The target is the sulfurtransferase complex subunit TusB from Halobacteria.

Target sequence: MLYLIDEPMADIGLRTAAGDPEAVVVLLQDGVYLTPEIDADLYAVEKDVAVRGVDLPTEIESVSYDAVVELIVENEVKNFA

Starting antibody Fv, numbered sequentially along each chain: VH: EVQLVQSGAEVKKPGESLKISCKGSGYTSTSLYVHWVRQAPGQRLEWMGSINRHTGVPAYNQKFKDRFVFSLDTSVSTAYLQISSLKAEDTAVYYCARFVSFRRDYWGQGTTVTVSS VL: DIQMTQSPSSVSASVGDRVTITCSASQGSYDNLNWYQQKPGKAPKLLIYHASKLKSGVPSRFSGSGSGTDFTLTISSLQPEDFATYYCQYRELLSATFGGGTKLEIK

Backbone model:
Amino acid sequence: MLYLIDEPMADIGLRTAAGDPEAVVVLLQDGVYLTPEIDADLYAVEKDVAVRGVDLPTEIESVSYDAVVELIVENEVKNFA
Amino acid sequence: EVQLVQSGAEVKKPGESLKISCKGSGYTSTSLYVHWVRQAPGQRLEWMGSINRHTGVPAYNQKFKDRFVFSLDTSVSTAYLQISSLKAEDTAVYYCARFVSFRRDYWGQGTTVTVSS
Amino acid sequence: DIQMTQSPSSVSASVGDRVTITCSASQGSYDNLNWYQQKPGKAPKLLIYHASKLKSGVPSRFSGSGSGTDFTLTISSLQPEDFATYYCQYRELLSATFGGGTKLEIK
């Protein structure tokens, strides 16, 4: 499952993702400030990271919107943005 | 752990048909597509196409639009590749695959098909 | 359709050597370029994704570089277990195109 996560809904979004052993998480907008401690593939939108001056931890990969589209077409999506 | 288990090797004659199975097991996955990849002996990997697991709608690489049919049985989490009117050039290993993220892909073990007169 | 040209088609090298393999795409694109290792009788194994990102558990002697149309896989110090065939794979939305492969033989 692909989880799109912004800060306002992050608590419920990340709890939902934590229950999914195949979770793929994309942090976007103010969600890029988060450092989730869940067992998932973690991504953050590069433009949102750059605009906010965020230093991403190693386990969170910066990705373009084009890369996010590739994830969206391959997966069922839950939107918490 | 997610696994894709394919049916066993097949030896066929030209003009026959066959149906390869690819069964998903392990934890539930929400990746939408099963991909099929062919590899003839000593040759490159060739992407044949994919099938949407929810709609059952296939998409074929143009090279594989004839004689190759993708199908599903969702009640047993199984995808199928059917090849009709087999030719010697269909001799290959056929893989199924699922792509979950950029970092995670799952491949079946491959099904060896031999077509000989 | 995008064509992938991979070179060389084969390479013979000694343990400890540096090996470089290249892929070129027929058209410019973004960097959804993967590198796979395949051993005889086995399914392909993902090494590198997004041109340069190392998959977890892959030894750090493997690295990828490049962007646009030209991509490189480098093995900095060849090991005996690196004997395999290597493929680049370009993904565009739902489709995939593989390079012709590079067979790496250890002297």
């Amino acid at each position: 499952m692909l989880y799109l996560i912004d800060e306002p809904m992050a608590d419920i979004g990340l709890r939902t993702a934590a229950g999914d052993p195949e979770a793929v998480v994309v942090l976007l907008q103010d969600g890029v400030y988060l450092t989730p401690e869940i067992d998932a593939d973690l991504y953050a939108v590069e433009k949102d990271v750059a605009v906010r001056g965020v230093d991403l931890p190693t386990e969170i990969e910066s990705v373009s919107y084009d890369a996010v589209v590739e994830l969206i077409v391959e997966n069922e999506v839950k939107n918490f943005a | 752990e997610v696994q894709l288990v394919q049916s066993g090797a097949e030896v066929k004659k030209p003009g026959e048909s066959l149906k390869i199975s690819c069964k998903g097991s392990g934890y539930t996955s929400t990746s939408l597509y099963v991909h099929w990849v062919r590899q003839a002996p000593g040759q490159r990997l060739e992407w044949m196409g994919s099938i949407n697991r929810h709609t059952g709608v296939p998409a074929y690489n143009q090279k594989f639009k004839d004689r190759f049919v993708f199908s599903l049985d969702t009640s047993v989490s199984t995808a199928y590749l059917q090849i009709s009117s087999l030719k010697a050039e269909d001799t290959a290993v056929y893989y199924c695959a699922r792509f979950v993220s950029f970092r995670r892909d799952y491949w079946g073990q491959g099904t060896t098909v031999t077509v000989s007169s | 359709d995008i064509q992938m040209t991979q070179s060389p088609s084969s390479v013979s090298a000694s343990v400890g050597d540096r090996v470089t393999i290249t892929c070129s795409a027929s058209q410019g694109s973004y960097d959804n370029l993967n590198w796979y290792q395949q051993k005889p009788g086995k399914a392909p194994k993902l090494l590198i994704y997004h041109a340069s990102k190392l998959k977890s558990g892959v030894p750090s002697r493997f690295s990828g570089s490049g962007s646009g149309t030209d991509f490189t896989l480098t093995i900095s110090s060849l090991q005996p277990e690196d004997f395999a065939t290597y493929y680049c794979q370009y993904r565009e939305l739902l489709s995939a195109t593989f390079g012709g492969g590079t067979k790496l033989e250890i002297k």

All structures and effects described here come from computation, and none from experiment.

The first candidate carries L:H50M in CDR-L2 (H: and L: mark the heavy and light chains, and target residues have no prefix). It is expected to be a stronger binder. The histidine only grazes E61, V63 and A67, whereas methionine settles against V63. A flexible, nonpolar side chain probably suits this valine better, although H:S101 loses its packing against D41. The candidate becomes the parent sequence.

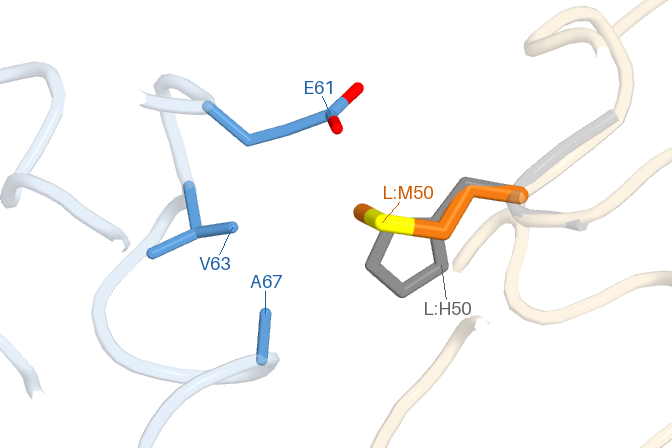
L:H50M beside E61, V63 and A67, with the old side chain gray, the new one orange and target residues blue. Here and below, any dashes link polar atoms that lie close in one sampled model; the text counts only contacts that most of the models share.

With L:L94D in CDR-L3, computed binding goes down sharply. The leucine rests against V73 and E74, but the aspartate variant cannot be placed reliably on the target. A likely cause is the negative charge introduced near E74.

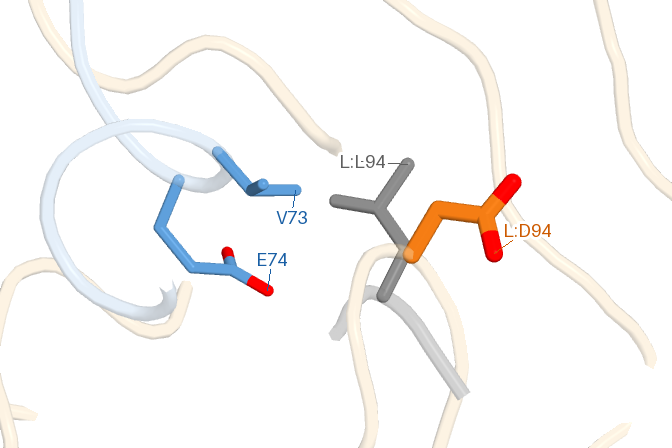
L:L94D with V73 and E74.

The neighboring mutation L:L93R is predicted to be harmless but brings no gain. Both residues hydrogen-bond to E70 through their backbone, which needs no particular side chain, and the arginine forms no salt bridge. The parent sequence stays.

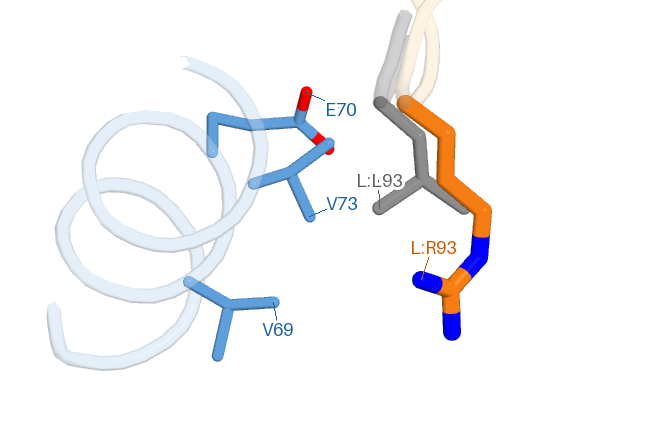
L:L93R with V69, E70 and V73.

Combining L:N32M in CDR-L1 with the framework mutation L:Y49W leaves computed binding about level. Methionine lies against E70, which asparagine hardly reaches. Tryptophan keeps the tyrosine's contact with E61 and adds Y43, but gives up the hydrogen bond to E61. CDR-H3 picks up contacts while L:M50 loses V63, so gains and losses may cancel. Neither mutation is kept.

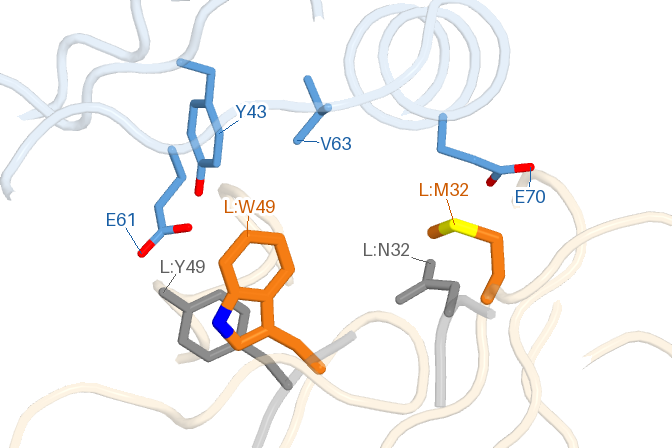
L:Y49W and L:N32M with Y43, E61, V63 and E70.

For H:V100H in CDR-H3 together with L:N32D, the predicted effect is strongly negative. In the parent sequence, the backbone of H:V100 hydrogen-bonds to N75 and L:N32 lies at the edge of E70; the variant has no dependable binding mode. Histidine may crowd the loop, or aspartate may repel E70, but the pair cannot tell us which.

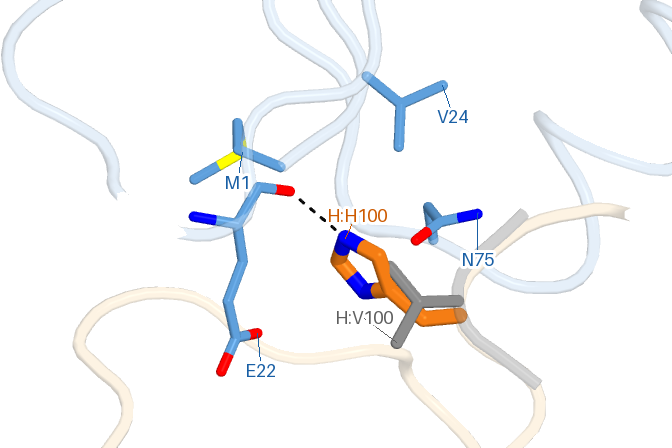
H:V100H with M1, E22, V24 and N75.

The candidate with H:R98T and H:R104H, both in CDR-H3, is expected to be a weaker binder. H:R98 forms a salt bridge with E22, and threonine makes no lasting contact. H:R104 forms a salt bridge with D41 and hydrogen-bonds to the backbone of P21 and A23, while histidine retains only packing and a hydrogen bond with D41. Removing long, positive side chains from this acidic patch plausibly explains the decline.

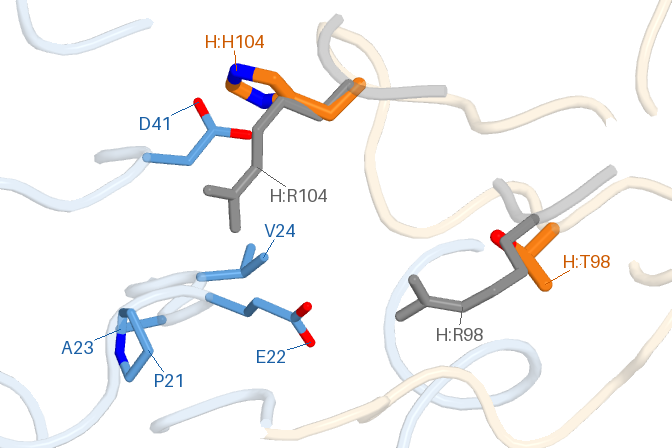
H:R104H and H:R98T with P21, E22, A23, V24 and D41.

H:F102G, also in CDR-H3, is predicted to be very harmful. The phenylalanine nestles among Y43, A67, E70 and L71, and with glycine the complex is no longer modelled with confidence. The ring appears to be a hydrophobic anchor, and glycine may also loosen the loop.

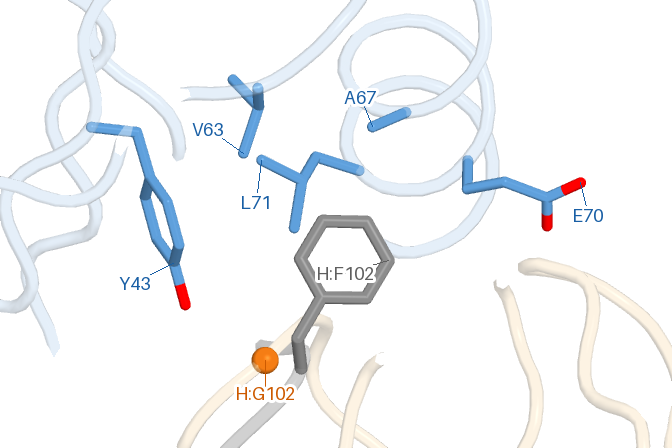
H:F102G laid onto the parent's pose, with Y43, V63, A67, E70 and L71.

One position earlier, H:S101W makes computed binding go down steeply. Serine fits against V24 and Y43 and hydrogen-bonds to D41, whereas the tryptophan variant finds no convincing placement. The site probably has room only for a small side chain.

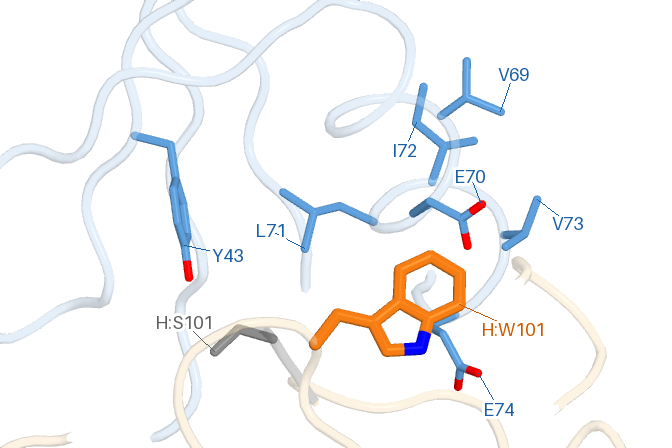
H:S101W laid onto the parent's pose, with Y43 and the stretch from V69 to E74.

Pairing H:Y106H in CDR-H3 with L:L94V has a neutral predicted effect. Histidine gains a hydrogen bond to E22, which tyrosine only brushes, but H:R104 stops leaning on that residue. Valine keeps the leucine's contact with V73 and loses E74. These look like even trades, and the parent sequence is unchanged.

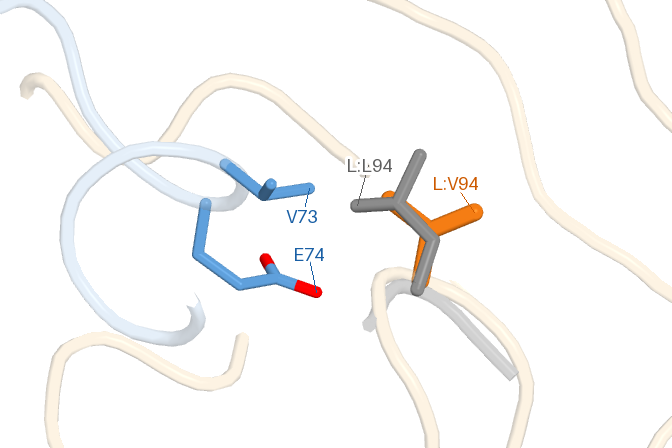
L:L94V with V73 and E74.

H:F99Y in CDR-H3 is predicted to be helpful. Either ring only skims E74, and the added hydroxyl makes no evident bond to the target. H:S101 regains its packing against D41, while the H:R98 salt bridge to E22 and the L:M50 contact with V63 drop out. The contacts do not explain the gain. This candidate is the new parent sequence.

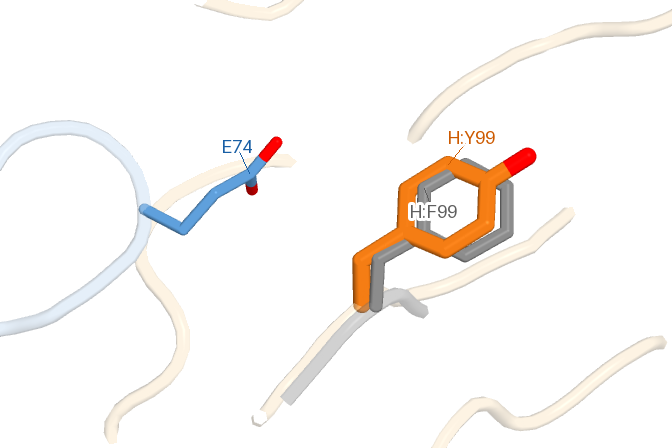
H:F99Y with E74.

The H:F102S candidate is expected to be a much weaker binder. As with glycine, giving up the ring's contacts with Y43, A67, E70 and L71 leaves no trustworthy complex. Since serine restricts the backbone more than glycine does, the missing hydrophobic bulk is the likelier cause in both cases.

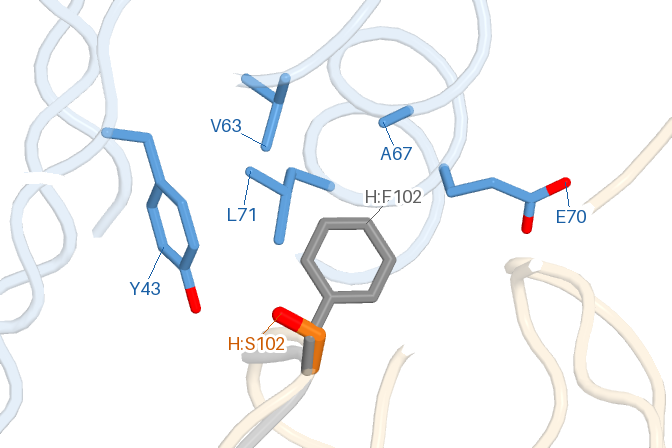
H:F102S laid onto the parent's pose, with Y43, V63, A67, E70 and L71.

Under L:Y30G in CDR-L1, computed binding hardly moves. Tyrosine lies against D66 and E70, and glycine makes no stable contact, so this ring seems to contribute little despite touching the target. The mutation is not adopted.

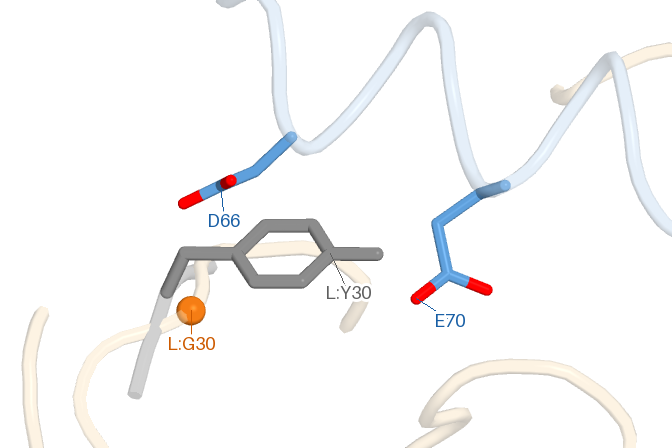
L:Y30G with D66 and E70.

When L:L94D is applied to the present parent sequence, the predicted effect is strongly negative. The leucine's contacts with V73 and E74 again give way to an uncertain complex, consistent with repulsion from E74.

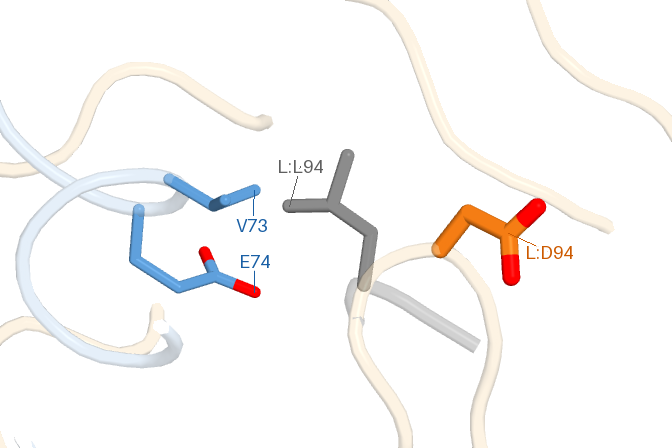
L:L94D in the newer parent sequence, with V73 and E74.

H:S29H in CDR-H1 is predicted to make little difference. Serine hydrogen-bonds to E22, while histidine merely approaches E22 and E76. That bond appears dispensable, but with nothing gained the serine stays.

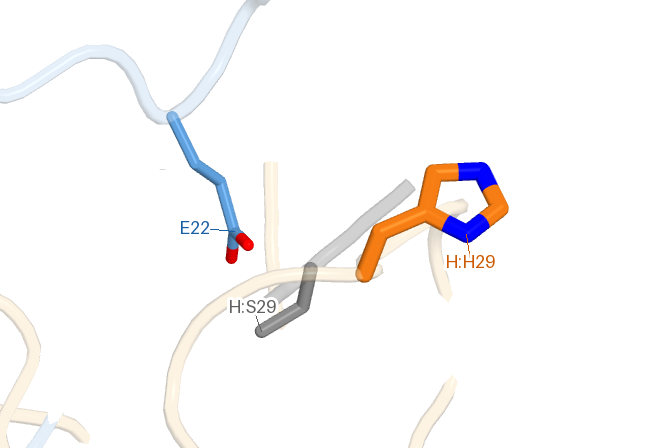
H:S29H with E22.

With L:L93I, computed binding holds roughly steady. Isoleucine trades the backbone hydrogen bond to E70 for packing along V69, E70 and V73. H:Y33 and L:N32 gain contacts, while H:F102 loses E70 and L:L94 loses E74. As with arginine, the position seems tolerant, and leucine is retained.

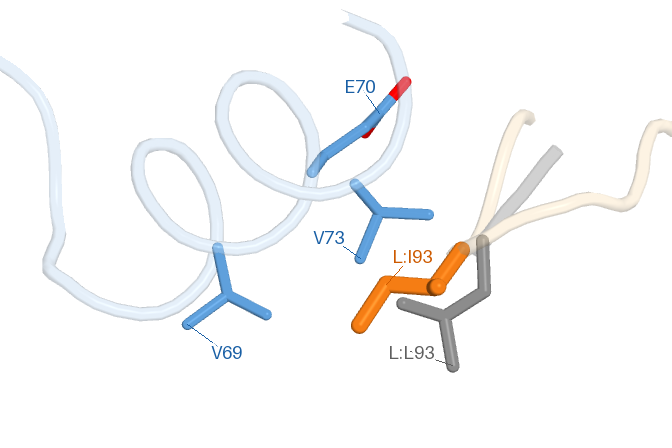
L:L93I with V69, E70 and V73.

For H:Y33M in CDR-H1, the predicted effect is positive. Tyrosine makes only glancing contact with V73 and E74, whereas methionine fits against E74, perhaps because it can bend along the glutamate's nonpolar stem. The salt bridge between H:R98 and E22 also returns, though L:L94 slips off E74. The mutation joins the parent sequence.

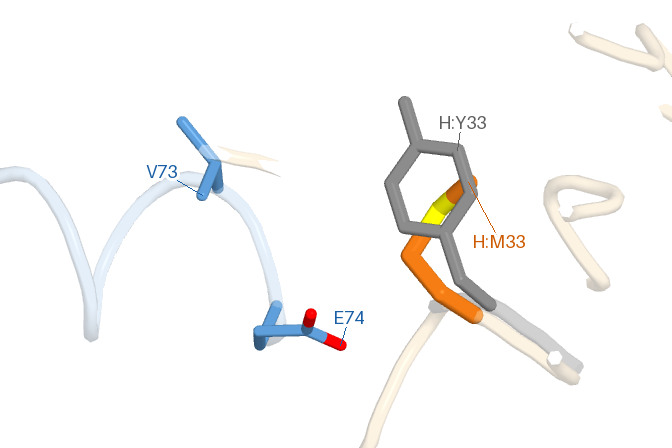
H:Y33M with V73 and E74.

Introducing H:Y99E and L:Y30D together makes computed binding go down. In this parent sequence, H:Y99 rests against E74 and L:Y30 has no persistent contact. The new carboxylates sit close to E74 and E70, respectively, and the H:R98 salt bridge is lost. Repulsion is a reasonable explanation, though each mutation's share is unknown. Both are discarded.

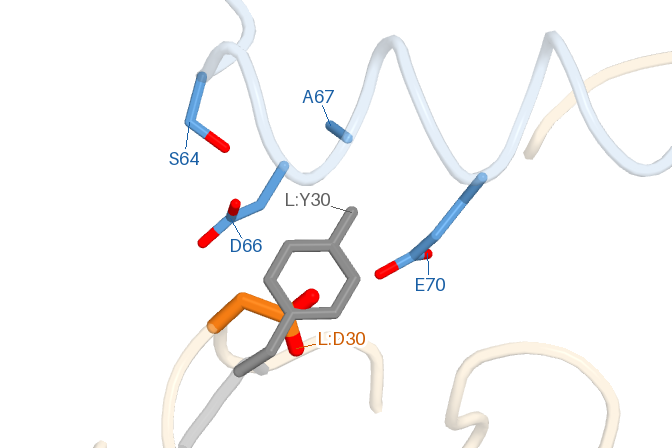
L:Y30D with S64, D66, A67 and E70.

The combination of L:K53R in CDR-L2 and L:L94G is predicted to be helpful. Arginine keeps the lysine's salt bridge with E61 and adds a hydrogen bond to the backbone of S62. Glycine gives up the leucine's packing against V73, and L:Y30 gains a hydrogen bond to E70. Neither mutation can be credited alone, but tolerance of glycine suggests that aspartate is harmful at L:94 because of its charge rather than the missing leucine. Both are kept.

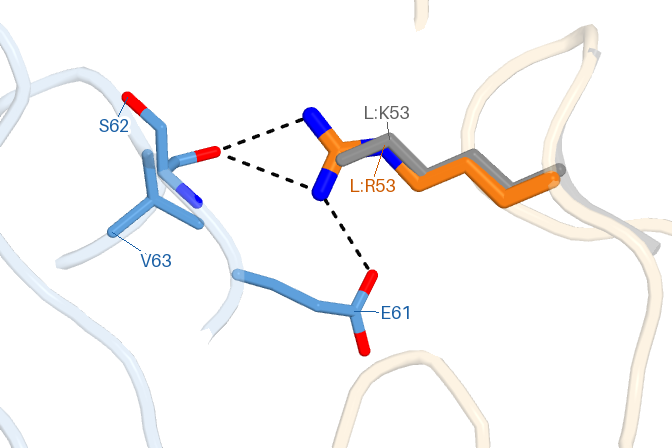
L:K53R with E61, S62 and V63.

This candidate is the best overall. It carries H:Y33M, H:F99Y, L:H50M, L:K53R and L:L94G, has a confidently modelled interface, and is expected to be a much stronger binder than the starting design.

Final sequence: VH: EVQLVQSGAEVKKPGESLKISCKGSGYTSTSLMVHWVRQAPGQRLEWMGSINRHTGVPAYNQKFKDRFVFSLDTSVSTAYLQISSLKAEDTAVYYCARYVSFRRDYWGQGTTVTVSS VL: DIQMTQSPSSVSASVGDRVTITCSASQGSYDNLNWYQQKPGKAPKLLIYMASRLKSGVPSRFSGSGSGTDFTLTISSLQPEDFATYYCQYRELGSATFGGGTKLEIK

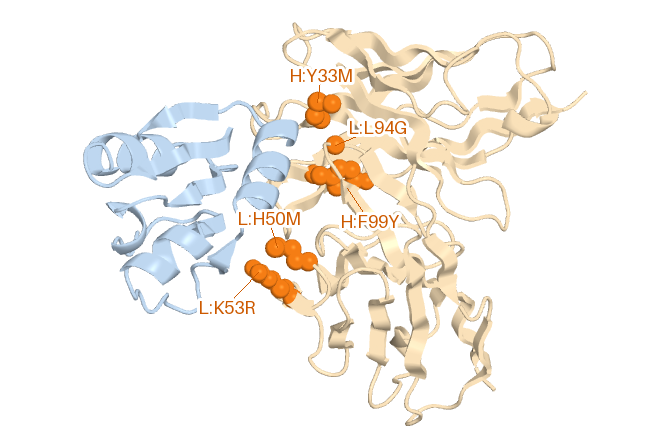
The final complex, with the target pale blue, the binder pale orange and side chains that differ from the start as orange spheres.

The predictions favor a binder that sets a hydrophobic anchor into this acidic surface and surrounds it with positive charge. CDR-H3 carries the core: a large nonpolar ring at H:102 against Y43, A67, E70 and L71, and a small hydrogen-bonding residue at H:101 beside D41. Arginines at H:98, H:103 and H:104 meet E22 and D41, while those at L:53 and L:91 pair with E61 and E74. Around E74, the predictions favor methionine at H:33 and tyrosine at H:99, alongside the hydrogen bond from H:H35. Methionine is also preferred to histidine at L:50, although its contact with V63 does not persist.

H:29, L:30 and L:93 tolerate some change, and L:94 accepts the uncharged residues tried. The changes to avoid are shrinking H:102, putting bulk at H:101, removing the arginines at H:98 and H:104 together, and placing acidic side chains near E70 and E74.